# Shaping a minibinder against an HU family DNA-binding protein

A lone phenylalanine is the only aromatic residue in this site on an HU family DNA-binding protein from Eubacteriales. It sits in a helix with aliphatic residues, glutamines and glutamates, flanked by glycine-containing loops.

Target sequence: MIFLDNLLEVCSRKTGCGREQTEQIIALFLSEIVEELARGHKVDLGTEFGVFSVKLRTGAVAEGSPRTPKDSRYKVVFRENSGMKQRLKIQLPKEK

Starting minibinder, 70 residues: ESELALTEEEEEEIEKMSKEALIEIAMKLLESGKASPEMRRNIRALFKKASSPSLARILYRVVRKWAKLQ

Co-folded model of the target and the binder:
């Protein structure tokens, strides 16, 4: 398992940026993604990565319930773009 | 803080800005916030590689909010 702290160290080292500036920018970037998703927007991070979106689960409501589903149940969905798909194919072992 | 939130007018302006305008203003904000040369170079590269208008606007909002923290 890789934690955010590990990624921040890698980013800081590879870019030459200080750890504090790296952490501030990355934290704000993650926050902006969440805010866009909360507004119902898809977030496309480019061909080398993928697209986040939110799918509302308005599925089964108990029949006869006087209330709406306790809905707002949602699922964050991620779909790889071509660059990520290609990289994963090359680096992951193939079965069958 | 709530001071980081953009106003509705600011959000509407961002939606209308060209990618080049986003970059130009973001770079001035980085300079004003005393971002390191490495940070300025890396952020500019990210803007130029942004393949979608929404990603460019997200990057701009990040820089704008970062500058307010300085």

All structures and binding outcomes here come from computation, and none has been measured.

At the start, the binder's helix 4 lays Leu55, Ile58, Leu59 and Val62 against the target's Phe29, while its helix 3 reaches from the target's Thr15 to Ile25. Each mutant carries one change to the binder and is compared with the reference, the best design so far. A change is carried forward only when its mutant becomes the reference.

## 1. Trp66Phe

Trp66Phe is predicted to leave binding about the same. In helix 4, tryptophan packs on the target's Gln24 and Ile25 and hydrogen-bonds to Gln24. Phenylalanine cannot make that bond but also touches the target's Gln21 and Leu28, which may compensate.

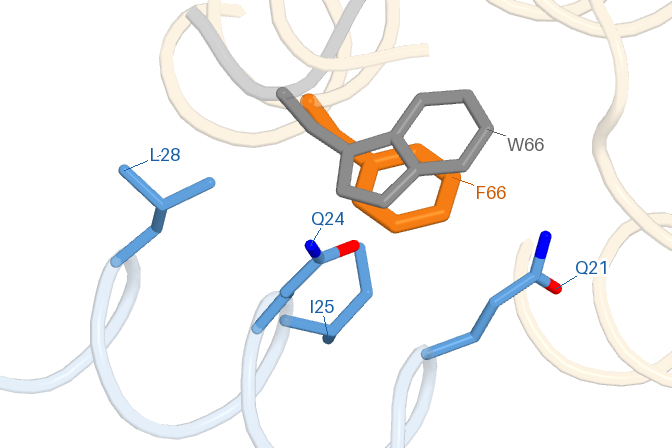
Trp66Phe beside the target's Gln21, Gln24, Ile25 and Leu28, with the old side chain gray, the new one orange and the target's residues blue. These views use one predicted model apiece and draw its polar contacts as dashes; only those that persist from model to model count as bonds in the text.

## 2. Met39Leu

Predicted binding holds steady with Met39Leu. This helix 3 methionine rests on the target's Gln21 and Ile25, and leucine keeps those contacts while adding Cys17. One medium-sized hydrophobic side chain seems able to replace the other.

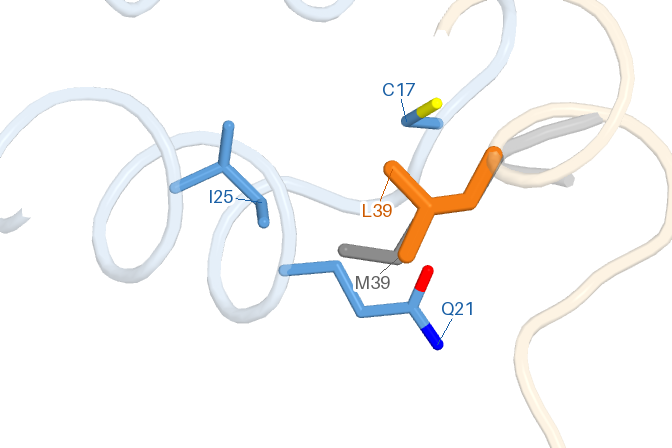
Met39Leu with the target's Cys17, Gln21 and Ile25.

## 3. Met39Ser

Met39Ser is predicted to impair binding severely. The complex can no longer be modelled reliably, so serine's contacts are unknown. Small and polar, it may offer too little nonpolar surface where methionine meets the target's Gln21 and Ile25.

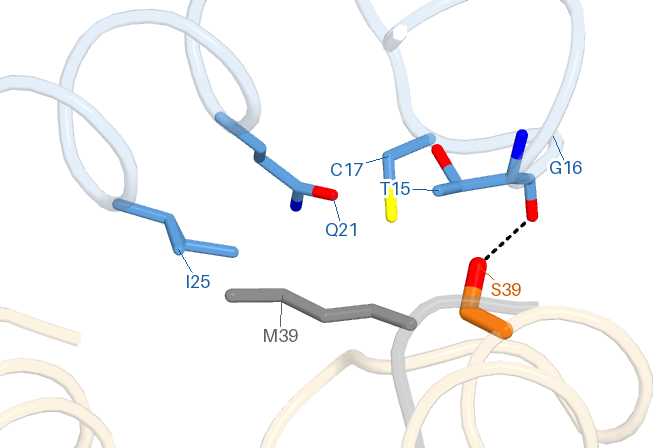
Met39Ser with the target's Thr15, Gly16, Cys17, Gln21 and Ile25.

## 4. Asn42Val

With Asn42Val, binding is predicted to improve, and this mutant becomes the reference. In helix 3, asparagine packs on the target's Thr15 and hydrogen-bonds to its backbone. Valine keeps only the packing, while the binder's Met39 gains contact with the target's Cys17, and Trp66 with Gln21. A nonpolar side chain may suit threonine's methyl group and costs less to remove from water.

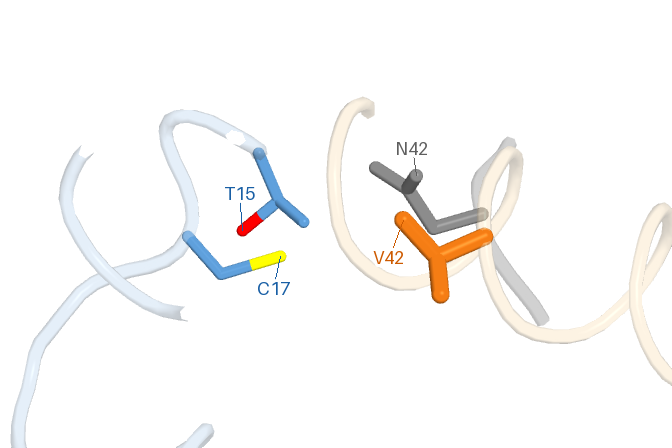
Asn42Val beside the target's Thr15 and Cys17.

## 5. Ser51Glu

Ser51Glu is predicted to improve binding, so it joins Val42 in a new reference. This loop serine only grazes the target's Gly46. Glutamate packs on the target's Gly46 and Thr47 and hydrogen-bonds to both the backbone and side chain of Thr47. Its longer reach probably brings the carboxylate to donors that serine misses. The binder's Ser36 also gains a hydrogen bond to the target's Gln21.

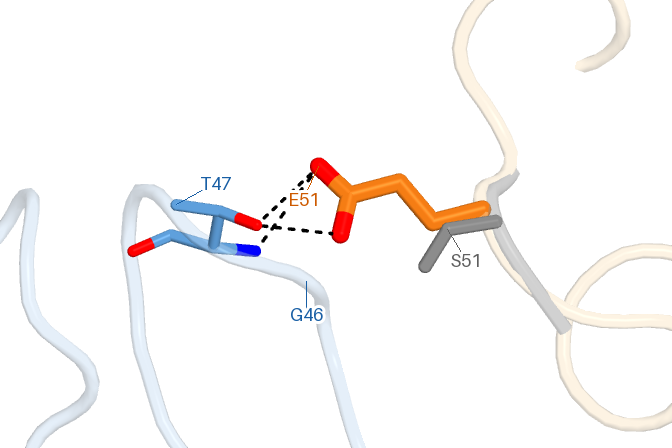
Ser51Glu beside the target's Gly46 and Thr47.

## 6. Glu38Leu

The change Glu38Leu is predicted to impair binding sharply. Glutamate, in helix 3, lies against the target's Gly16 and Cys17, which leucine scarcely reaches. The binder also loses hydrogen bonds from Arg41 to the target's Thr15 backbone and from its Ser36 backbone to the target's Gln21. The exposed backbone of this target loop may favor a polar neighbor.

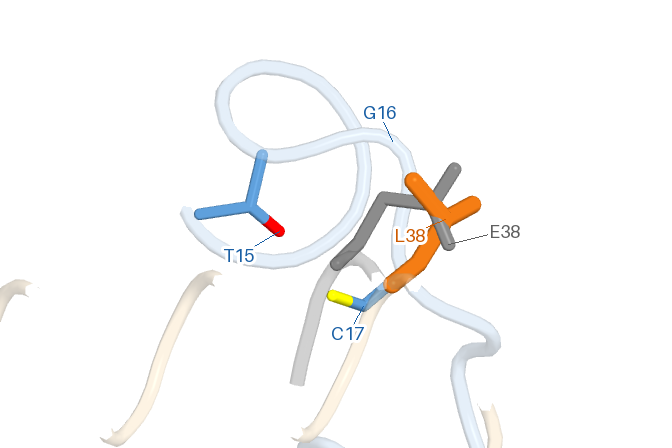
Glu38Leu with the target's Thr15, Gly16 and Cys17.

## 7. Glu38Asn

Glu38Asn makes little difference to predicted binding. Asparagine gives up glutamate's contact with the target's Cys17 but packs on Gly16 and hydrogen-bonds to its backbone. Taken with the leucine result, this suggests that polarity matters here more than negative charge.

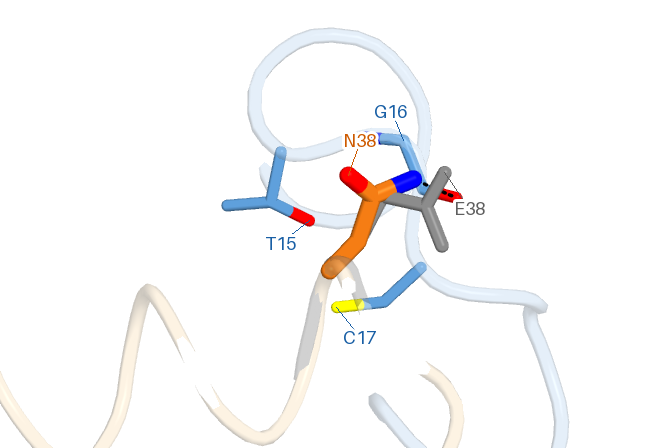
Glu38Asn with the target's Thr15, Gly16 and Cys17.

## 8. Glu11Val

Binding is predicted to stay level with Glu11Val. Glutamate, in helix 1, forms a salt bridge with the target's Arg39, whereas valine makes no lasting contact. The bridge probably contributes little, as is common for charge pairs exposed to water.

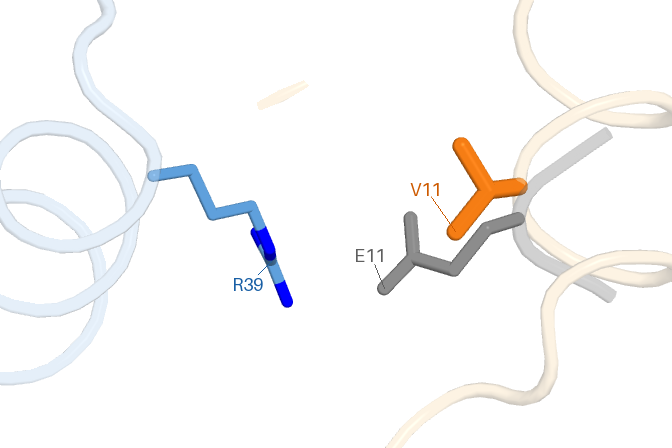
Glu11Val and the target's Arg39.

## 9. Ala35Ser

Ala35Ser is predicted to be neutral for binding. In the loop before helix 3, either small residue merely brushes the target's Gln21, so the added hydroxyl appears to find no use. The binder's Gln70 loses its hydrogen bond to the target's Gln24 without evident cost.

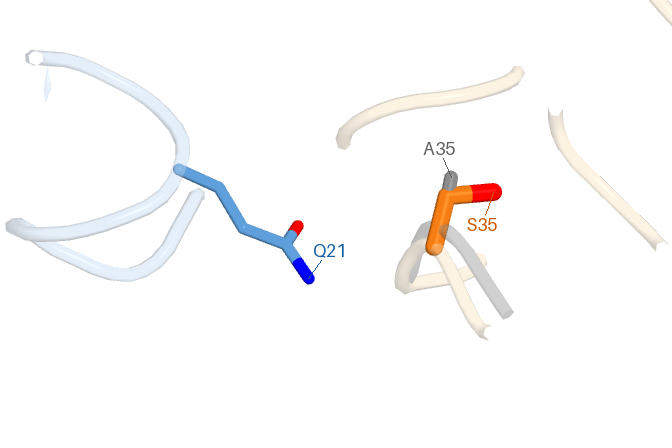
Ala35Ser near the target's Gln21.

## 10. Leu55Met

Leu55Met is predicted to impair binding. Both side chains pack on the target's Leu45 from helix 4, though the mutant loses the hydrogen bond from the binder's Arg41 to the target's Thr15 backbone. The local contacts do not explain the decline; leucine's compact, branched shape may simply fit better.

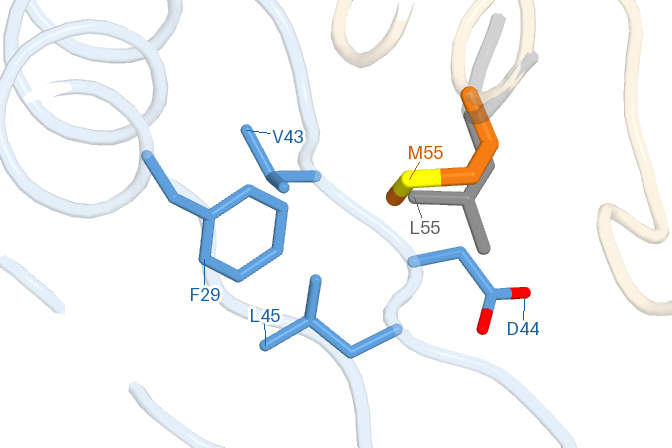
Leu55Met with the target's Phe29, Val43, Asp44 and Leu45.

## 11. Lys34Gly

No real shift in binding is predicted for Lys34Gly. This loop lysine hardly meets the target's Gln21, while glycine hydrogen-bonds to it through the backbone. Any benefit may be offset by a floppier loop.

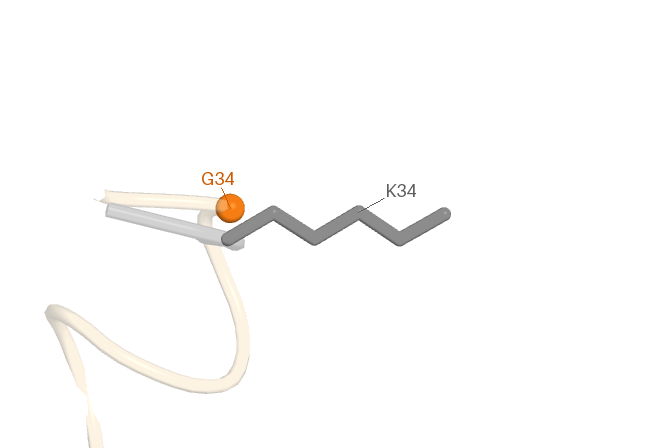
Lys34Gly, with no target residue near enough to be drawn.

## 12. Ser36Leu

Ser36Leu leaves predicted binding much as it is. This loop serine hydrogen-bonds to the target's Gln21 through both backbone and side chain. Leucine keeps the backbone bond and substitutes packing for the other, apparently an even trade.

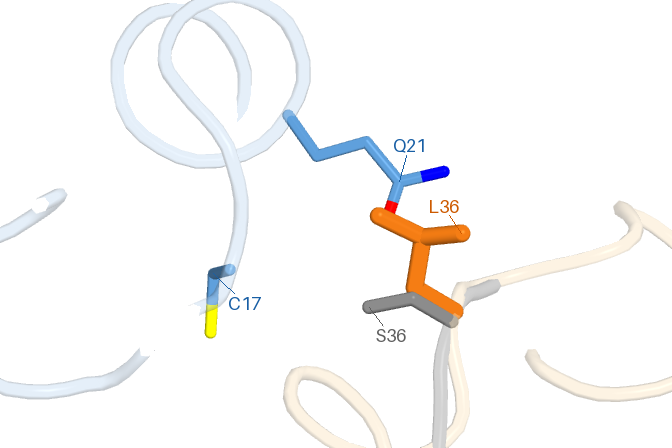
Ser36Leu beside the target's Cys17 and Gln21.

## 13. Trp66Phe

Made on the reference carrying Val42 and Glu51, Trp66Phe is again predicted to have little effect on binding. Phenylalanine still packs on the target's Gln21, Gln24 and Ile25 but loses Leu28 and the hydrogen bond to Gln24. The binder's Ile43 and Leu69 newly touch the target's Ile25 and Gln24, respectively. Either aromatic ring seems to serve.

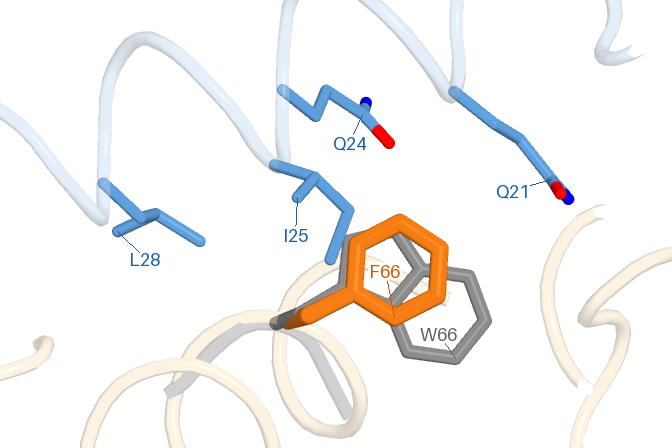
Trp66Phe with the target's Gln21, Gln24, Ile25 and Leu28.

## 14. Ala35Leu

For Ala35Leu, the prediction is impaired binding. Leucine packs on the target's Gln21, which alanine only skims, but the binder's Met39 loses contact with that glutamine. The binder's Arg41 and Glu51 also lose contacts with the target's Thr15 and Gly46, though some packing appears elsewhere. Since serine is tolerated, leucine's bulk may be nudging the binder out of position.

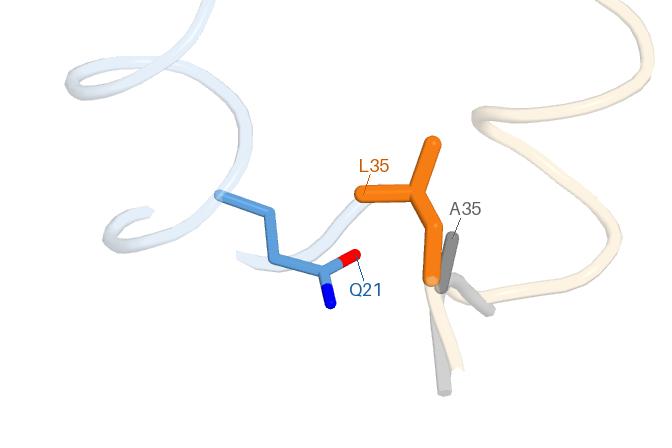
Ala35Leu beside the target's Gln21.

## 15. Met39Thr

Met39Thr is predicted to leave binding essentially unchanged. Threonine exchanges packing on the target's Cys17, Gln21 and Ile25 for a hydrogen bond to Gln21, while the binder's Val42 and Ile43 take up contact with Cys17 and Ile25. This cover, or threonine's methyl group, may explain the contrast with serine, which was modelled before Val42 and Glu51 were present.

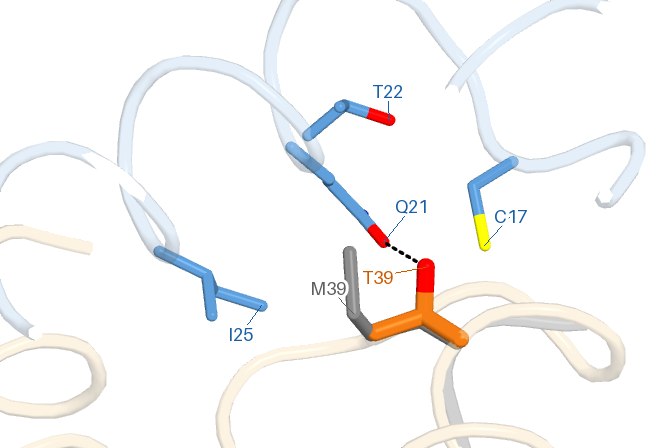
Met39Thr with the target's Cys17, Gln21, Thr22 and Ile25.

## 16. Glu11Lys

Glu11Lys has no clear effect on predicted binding. A salt bridge with the target's Arg39 gives way to neighboring positive charges. As with valine, the indifference suggests that this pairing matters little.

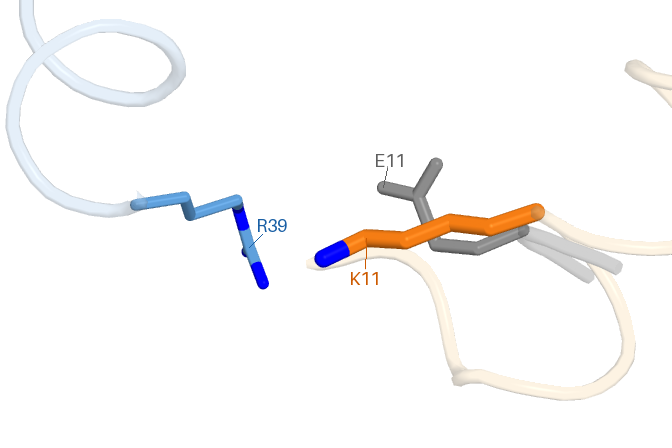
Glu11Lys and the target's Arg39.

## 17. Val62Thr

Predicted binding barely moves with Val62Thr. In helix 4, valine packs on the target's Ile25, Leu28, Phe29 and Glu32, and threonine keeps all but Glu32. Their similar branched shapes probably let threonine fill the same space despite its hydroxyl.

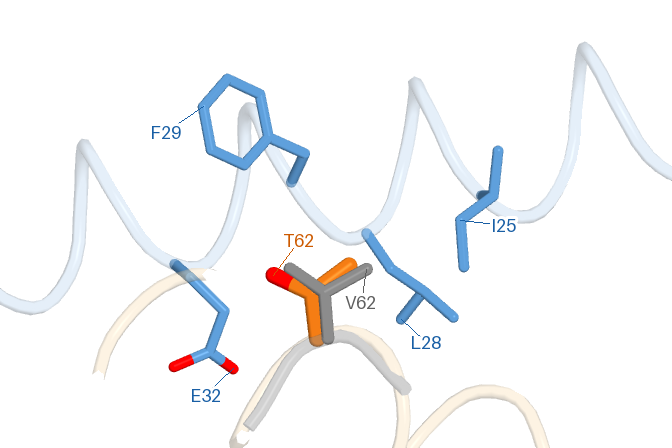
Val62Thr against the target's Ile25, Leu28, Phe29 and Glu32.

## 18. Leu55Trp

Leu55Trp is predicted to impair binding greatly. Tryptophan keeps leucine's contact with the target's Leu45 and adds Phe29, but the binder's Leu59 comes off Phe29 and its Glu51 loses packing on the target's Gly46. The large ring probably displaces its neighbors. With methionine also disfavored, shape appears to count for more than hydrophobicity alone.

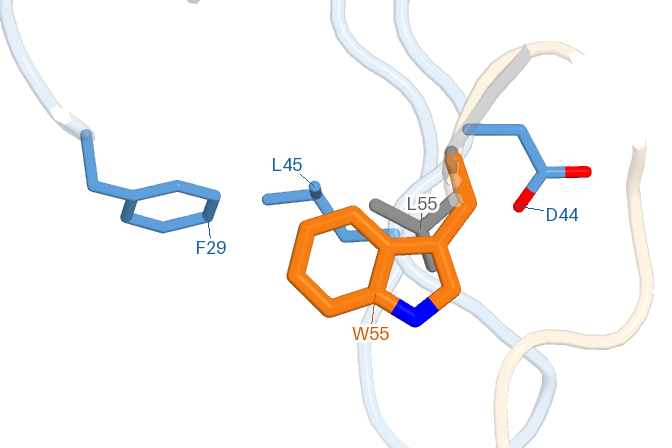
Leu55Trp with the target's Phe29, Asp44 and Leu45.

## The resulting design

The best design carries Asn42Val and Ser51Glu. It is predicted to bind better than the start, and its interface is modelled with confidence.

Final sequence: ESELALTEEEEEEIEKMSKEALIEIAMKLLESGKASPEMRRVIRALFKKAESPSLARILYRVVRKWAKLQ

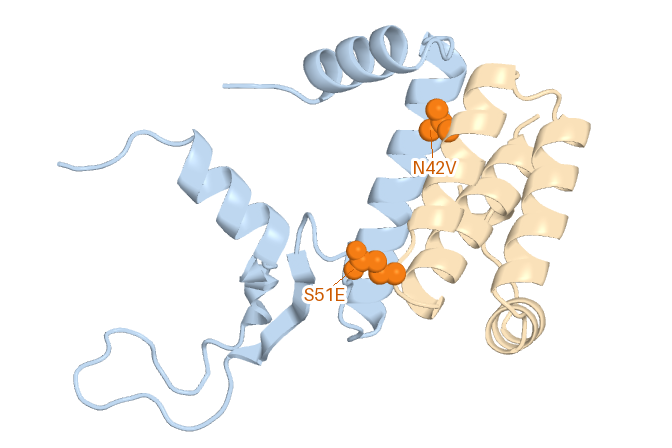
The whole final complex, with the target pale blue, the binder pale orange and the side chains that differ from the start as orange spheres.

## What this target wants from a binder

The predictions favor a closely fitted, mostly nonpolar helix over the target's Ile25, Leu28, Phe29 and Leu45. On the binder, that means leucine at 55, a small branched residue at 62 and an aromatic ring at 66. The binder's Ile58 and Leu59 cover Phe29, and its Arg61 and Lys65 pair with the target's Glu32, Glu35 and Glu36, although these positions are untested.

At the ends of the site, the predictions favor valine at binder position 42 against the target's Thr15, a polar residue at 38 beside its Gly16, and glutamate at 51 to hydrogen-bond with its Thr47. Binder position 39 accepts methionine, leucine or threonine, position 35 is best kept small, and positions 11, 34 and 36 tolerate the changes tried.

The predictions argue against leucine at binder positions 35 and 38, methionine or especially tryptophan at 55, and serine at 39, at least in the starting design. Added bulk that gains a contact while disturbing its neighbors appears to be a poor trade.